# A nanobody interface on the POTRA domain of DivIB

An arginine projecting from a helix lay at the centre of the site studied here, on the POTRA domain of the cell division protein DivIB from Streptococcus pyogenes serotype M2. The same helix carried a second arginine and a leucine, and it led into a loop bearing a proline and a tryptophan. All structures and binding effects described here were computed, not measured.

Target sequence: SKKKEFSVRGNHQTNLDELIKASKVKASDYWLTLLISPGQYERPILRTIPWVKSVHLSYHFPNHFLFNVIEF

Starting nanobody: QVQLVESGGGMVQPGGSLRLSCAASGFTSSVPFMSWVRRAPGKGPEWVSTIRLRDGSTSYADSVKGRFTISRDNAKNTLYLQMNSLKPEDTALYYCTARSVEDYGDDYEVLDYWGQGTQVTVSS

Here is the predicted structure of the unmutated complex.
Amino acid sequence: SKKKEFSVRGNHQTNLDELIKASKVKASDYWLTLLISPGQYERPILRTIPWVKSVHLSYHFPNHFLFNVIEF
Amino acid sequence: QVQLVESGGGMVQPGGSLRLSCAASGFTSSVPFMSWVRRAPGKGPEWVSTIRLRDGSTSYADSVKGRFTISRDNAKNTLYLQMNSLKPEDTALYYCTARSVEDYGDDYEVLDYWGQGTQVTVSS
Repeated sequence: SKKKEFSVRGNHQTNLDELIKASKVKASDYWLTLLISPGQYERPILRTIPWVKSVHLSYHFPNHFLFNVIEF
Repeated sequence: QVQLVESGGGMVQPGGSLRLSCAASGFTSSVPFMSWVRRAPGKGPEWVSTIRLRDGSTSYADSVKGRFTISRDNAKNTLYLQMNSLKPEDTALYYCTARSVEDYGDDYEVLDYWGQGTQVTVSS
């Protein structure tokens, strides 16, 4: 099966590894869950990384997921 | 109603110390963390320090590590910032902040609360 690939945009202090860890996303998660319920992955980021003002997780075909971040 | 009120700012010489306080009221136990953020003249906000309310763990910006200590008195709902070895570049308006993340079924809302700030001026 294809591996989920992640990237980040809008970050200055936060790196991608911190976002992935904070989001609690797992390799075993269904792609549909990330697409339909991105809030499930966004909320833990907002609860753990104080300088992140907002984060939006979006899907880009076929296996790419982007964290759009606004920092303070 | 949520309120954050900072105090303890003032003028000090380089090398001096100050202790900032933030009186918090109106919060529920769902607040994950509280932070200090500062804004120097002509600059945007800079995160300084955070304390997580669940376990008391702390984090600091590199520019203040070893000099500043964040703490909280749960009984008084008061957040503190002990600032030692102050430098002119620490001059700023210091804000106490808190974040609430509220769930609505599949969605959520982020509320960031800020006090009015307390001025710290470090000059010789």

Residues were numbered sequentially along each chain, without an antibody numbering scheme. In the starting model, the central arginine, Arg47, touched the nanobody's Pro32 and Phe33 from CDR1 and its Val101 and Asp103 from CDR3. CDR3 also covered the target's Arg43 and Leu46, while CDR2 met Thr48 and Pro50, and framework tryptophans rested on Trp51 and Phe72. Each mutant was made from the best design so far, called the baseline, and compared with it.

## CDR3 along the target helix

Mutating the nanobody's aspartate 107 to tryptophan left predicted binding essentially unchanged, and the starting design remained the baseline. Asp107 had used its backbone to hydrogen-bond with the target's Arg43, whereas Trp107 found no lasting partner. Elsewhere, the nanobody's Val101 came against Arg43, and its Trp114 lost contact with the target's Phe72. The aspartate side chain therefore seemed dispensable, and a large ring offered no net advantage.

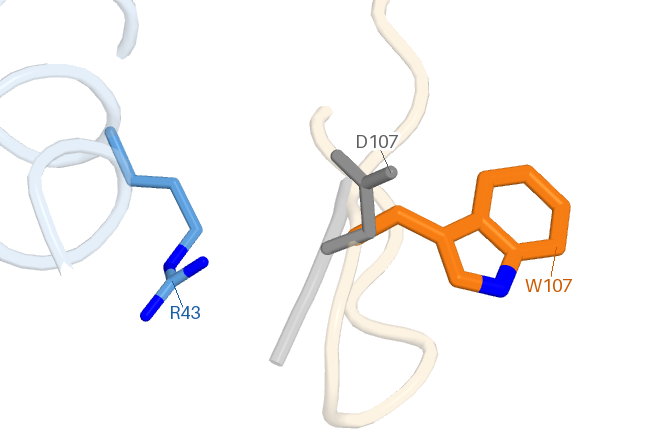
Aspartate 107 to tryptophan beside the target's Arg43, with the old side chain in gray, the new one in orange and target residues in blue. Throughout, dashed lines are the polar contacts of just the one model drawn; the discussion ignores those that don't recur across predictions.

Predicted affinity fell when aspartate 103 was changed to isoleucine, and the mutation was discarded. Asp103 had formed salt bridges with the target's Arg43 and Arg47, and without it the nanobody could not be placed reliably. A hydrocarbon side chain cannot balance these positive charges, which probably accounted for the loss.

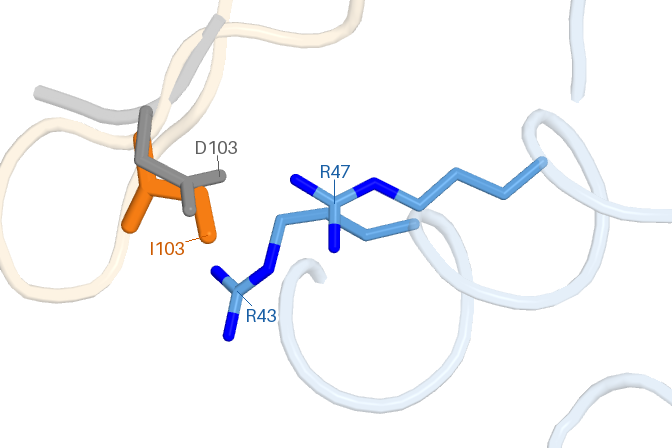
Aspartate 103 to isoleucine, shown with the target's Arg43 and Arg47.

Valine 101 to isoleucine slightly improved predicted binding and gave a new baseline. Both residues lay against the target's Leu46 and Arg47, although the valine's backbone hydrogen bond to Arg47 was absent in the mutant. The extra carbon may have filled the space a little better, but the contacts did not clearly explain the gain.

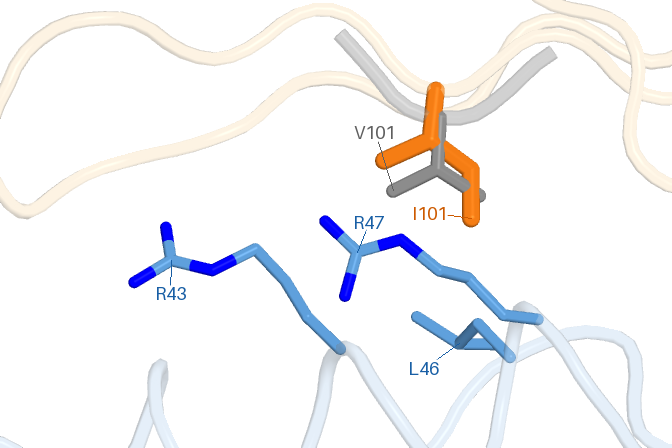
Valine 101 to isoleucine, with Arg43, Leu46 and Arg47 of the target.

## CDR2 and the margins of CDR3

The next mutant combined arginine 52 to phenylalanine in CDR2 with glutamate 102 to aspartate in CDR3. Its predicted affinity rose, and both mutations were carried forward. Arg52 had donated a hydrogen bond to the backbone of the target's Thr48, whereas Phe52 rested against Thr48 and Pro50, whose nonpolar surfaces suit an aromatic ring. Position 102 made no persistent contact with the target in either form. This pointed toward position 52, although the paired mutations could not be told apart from this mutant alone.

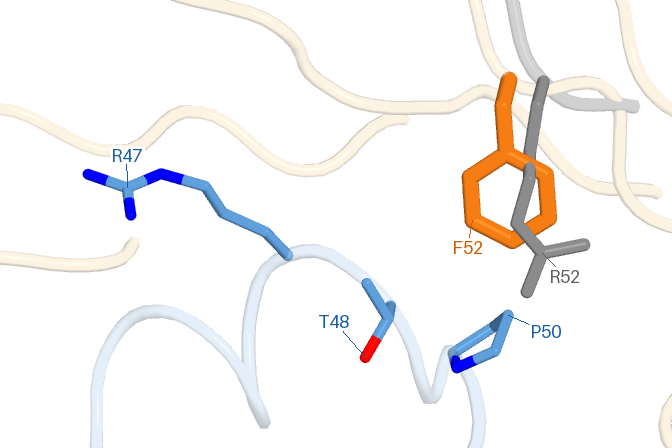
Arginine 52 to phenylalanine, near the target's Arg47, Thr48 and Pro50.

Leucine 111 to lysine, in CDR3, made no appreciable difference to predicted binding and was not kept. Neither side chain engaged the target steadily, which probably explained why a charge could replace a hydrophobic group. The contact between the nanobody's Trp114 and the target's Phe72 disappeared again, without evident cost.

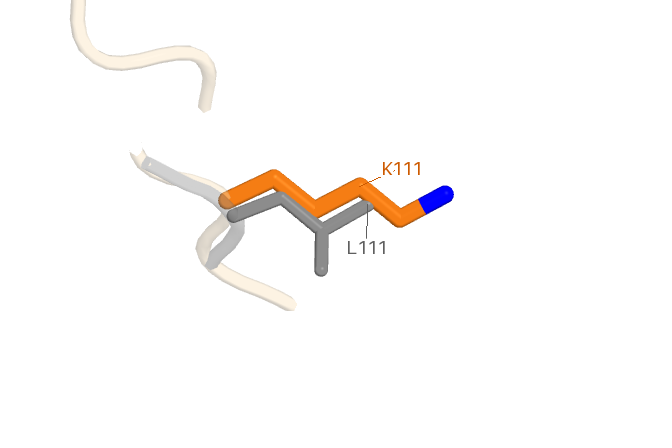
Leucine 111 to lysine, with no target residue near enough to be drawn.

## CDR1 beside the central arginine

With proline 32 changed to aspartate, predicted binding was improved, and the mutant became the baseline. Pro32 had simply leaned on the target's Arg47. Asp32 preserved that contact and added a salt bridge, so that Arg47 was paired with carboxylates from both CDR1 and CDR3. The added charge pairing was the likely source of the gain, which came despite a lost contact between the nanobody's Asp112 and the target's Phe72.

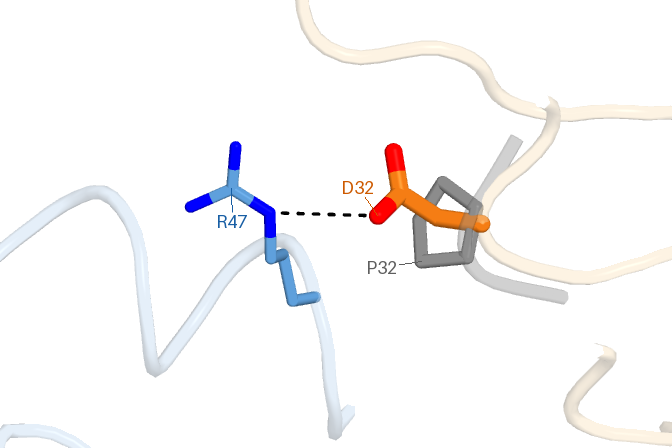
Proline 32 to aspartate, next to the target's Arg47.

## CDR2 at the end of the helix

Reverting phenylalanine 52 to arginine reduced predicted binding, so phenylalanine stayed. The arginine recovered its hydrogen bond to the backbone of the target's Thr48 and touched that residue, but the contact with Pro50 was lost. The nanobody's Ile101 also gained a contact with the target's Arg43. Because Asp102 was still present, this mutant isolated position 52 and supported crediting phenylalanine with at least part of the earlier gain.

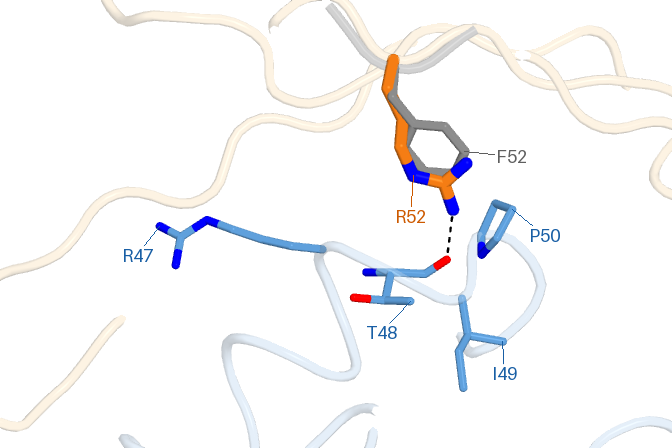
Phenylalanine 52 to arginine, with the target's Arg47, Thr48, Ile49 and Pro50.

A slight rise in predicted affinity followed the mutation of phenylalanine 52 to tyrosine, which entered the baseline. Tyr52 stayed against the target's Thr48 and hydrogen-bonded to its backbone, while giving up Pro50. In the framework, Pro45 came into contact with the target's Phe72. Tyrosine appeared to unite the ring of phenylalanine with the hydrogen bonding of arginine, and contact with Pro50 was evidently not required at this position.

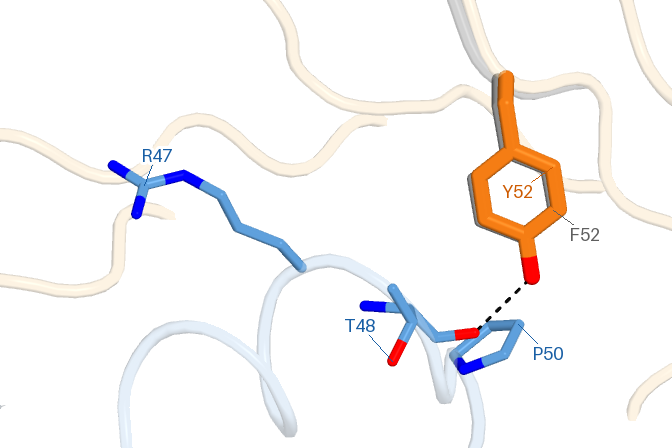
Phenylalanine 52 to tyrosine, alongside Arg47, Thr48 and Pro50 of the target.

Tyrosine 52 to leucine caused predicted affinity to fall sharply and was rejected. Leu52 still touched the target's Thr48 but had no hydroxyl to bond with its backbone. The nanobody's Pro45 and Trp114 both parted from the target's Phe72, and its Arg54 came close to the similarly charged Lys24 of the target. Since phenylalanine had done well without a hydrogen bond, the series suggested that a flat aromatic ring mattered most and that hydrophobicity alone was insufficient.

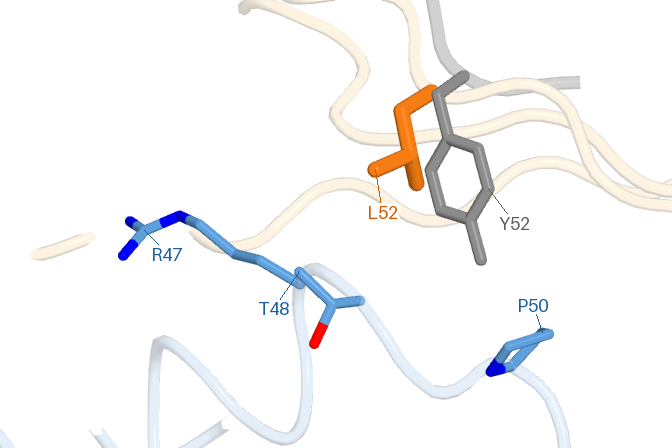
Tyrosine 52 to leucine, shown with the target's Arg47, Thr48 and Pro50.

## CDR3 and CDR1 around the target's Leu46 and Arg47

Predicted binding was about the same after valine 110 was mutated to proline, and the baseline was retained. Proline took over this CDR3 position's contact with the target's Leu46, and the nearby Asp112 regained contact with the target's Phe72. Either small nonpolar residue seemed adequate, despite the constraint that proline places on the backbone.

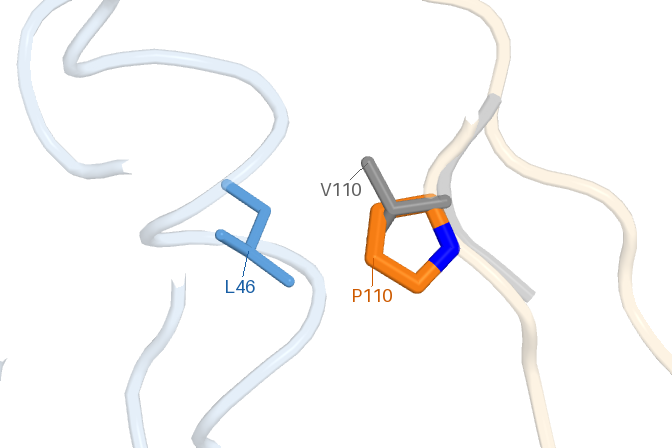
Valine 110 to proline, beside the target's Leu46.

Phenylalanine 33 to methionine, in CDR1, greatly reduced predicted binding and was not adopted. Phe33 had spanned the target's Arg47 and Pro50, whereas the mutant yielded no dependable model of the complex. Methionine is also hydrophobic, but its flexible chain probably could not reproduce the broad, rigid face of the ring.

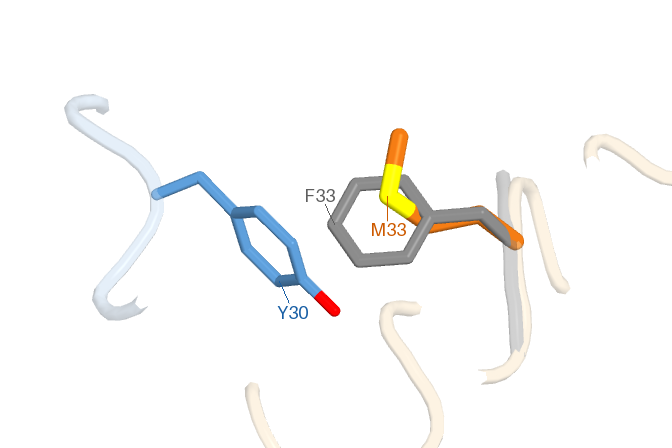
Phenylalanine 33 to methionine, with the earlier nanobody superposed on the new pose and the target's Tyr30 drawn.

When arginine 99 in CDR3 was changed to tyrosine, predicted affinity fell steeply, and the baseline stood. Arg99 had lain against the target's Leu46 and hydrogen-bonded to the backbone of Leu46 and Val52. The mutant's position on the target was too uncertain for its contacts to be interpreted. A stiff ring with a single hydroxyl was presumably a poor substitute for a guanidinium group, which can bridge separate backbone carbonyls.

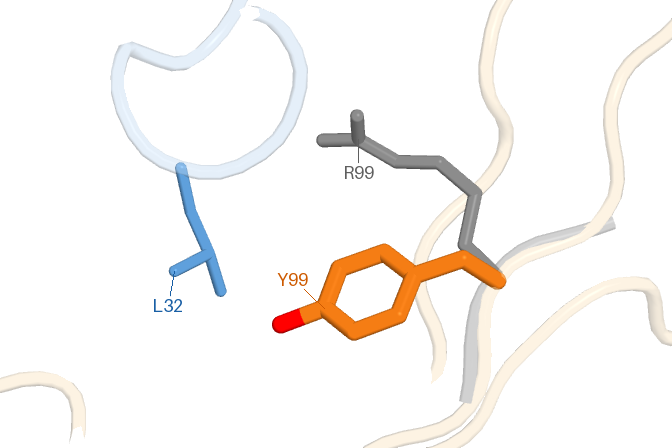
Arginine 99 to tyrosine, with the earlier nanobody overlaid on the new pose and the target's Leu32 drawn.

Arginine 99 to methionine also reduced predicted binding severely, so arginine was kept. Again, no trustworthy arrangement of the complex emerged. Methionine offers a long, flexible chain but no side-chain hydrogen-bond donor. Taken with the tyrosine result, this suggested that the charged tip of Arg99, bonded to the target backbone, was the feature that counted.

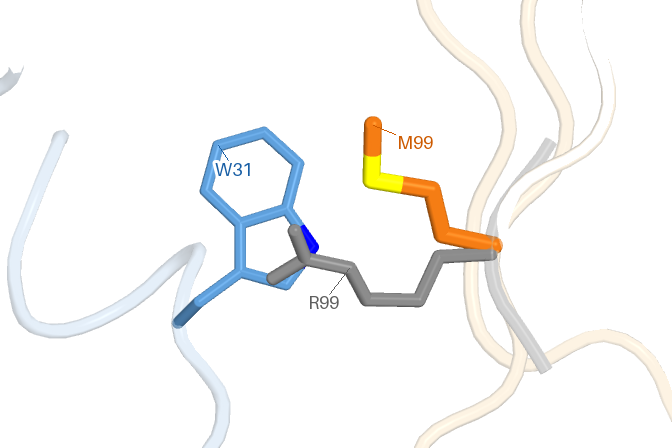
Arginine 99 to methionine, with the earlier nanobody aligned to the new pose and the target's Trp31 drawn.

Returning isoleucine 101 to valine left predicted binding effectively unchanged, and isoleucine remained in CDR3. Valine kept the contacts with the target's Leu46 and Arg47, added one with Arg43 and restored its backbone hydrogen bond to Arg47. Meanwhile, the nanobody's Pro45 lost touch with the target's Phe72. The small earlier advantage of isoleucine was thus not evident in this background.

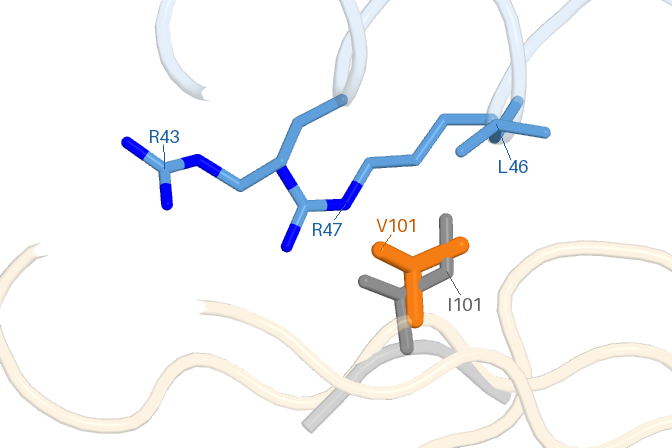
Isoleucine 101 to valine, with the target's Arg43, Leu46 and Arg47.

## The interface as a whole

The best design carried proline 32 to aspartate, arginine 52 to tyrosine, valine 101 to isoleucine and glutamate 102 to aspartate, the last of which was never tested alone. Its predicted binding was greatly improved over the start, although the modelled interface was only moderately certain.

Final nanobody: QVQLVESGGGMVQPGGSLRLSCAASGFTSSVDFMSWVRRAPGKGPEWVSTIYLRDGSTSYADSVKGRFTISRDNAKNTLYLQMNSLKPEDTALYYCTARSIDDYGDDYEVLDYWGQGTQVTVSS

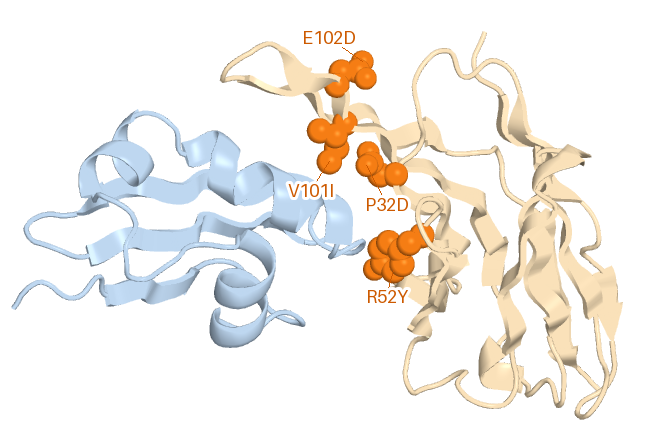
The final complex, with the target in pale blue, the nanobody in pale orange and the side chains that differ from the start as orange spheres.

Overall, the predictions favored a binder that met the target's helical arginines with acidic side chains, placing Asp103 against Arg43 and Arg47, and Asp32 against Arg47. They also favored aromatic rings near the end of the helix, with Phe33 across the target's Arg47 and Pro50, and tyrosine, narrowly ahead of phenylalanine, at position 52 against Thr48. The nanobody's Arg99 appeared to anchor CDR3 to the target backbone. Its Tyr108 lay along the helix and hydrogen-bonded to the target's Glu42, but its importance was not tested.

Compact nonpolar residues sufficed at nanobody positions 101 and 110, over the target's Leu46, while positions 107 and 111 each tolerated a very different side chain without benefit. The predictions argued against removing the charge at position 103, replacing Arg99, or exchanging the rings at positions 33 and 52 for nonaromatic side chains, even hydrophobic ones.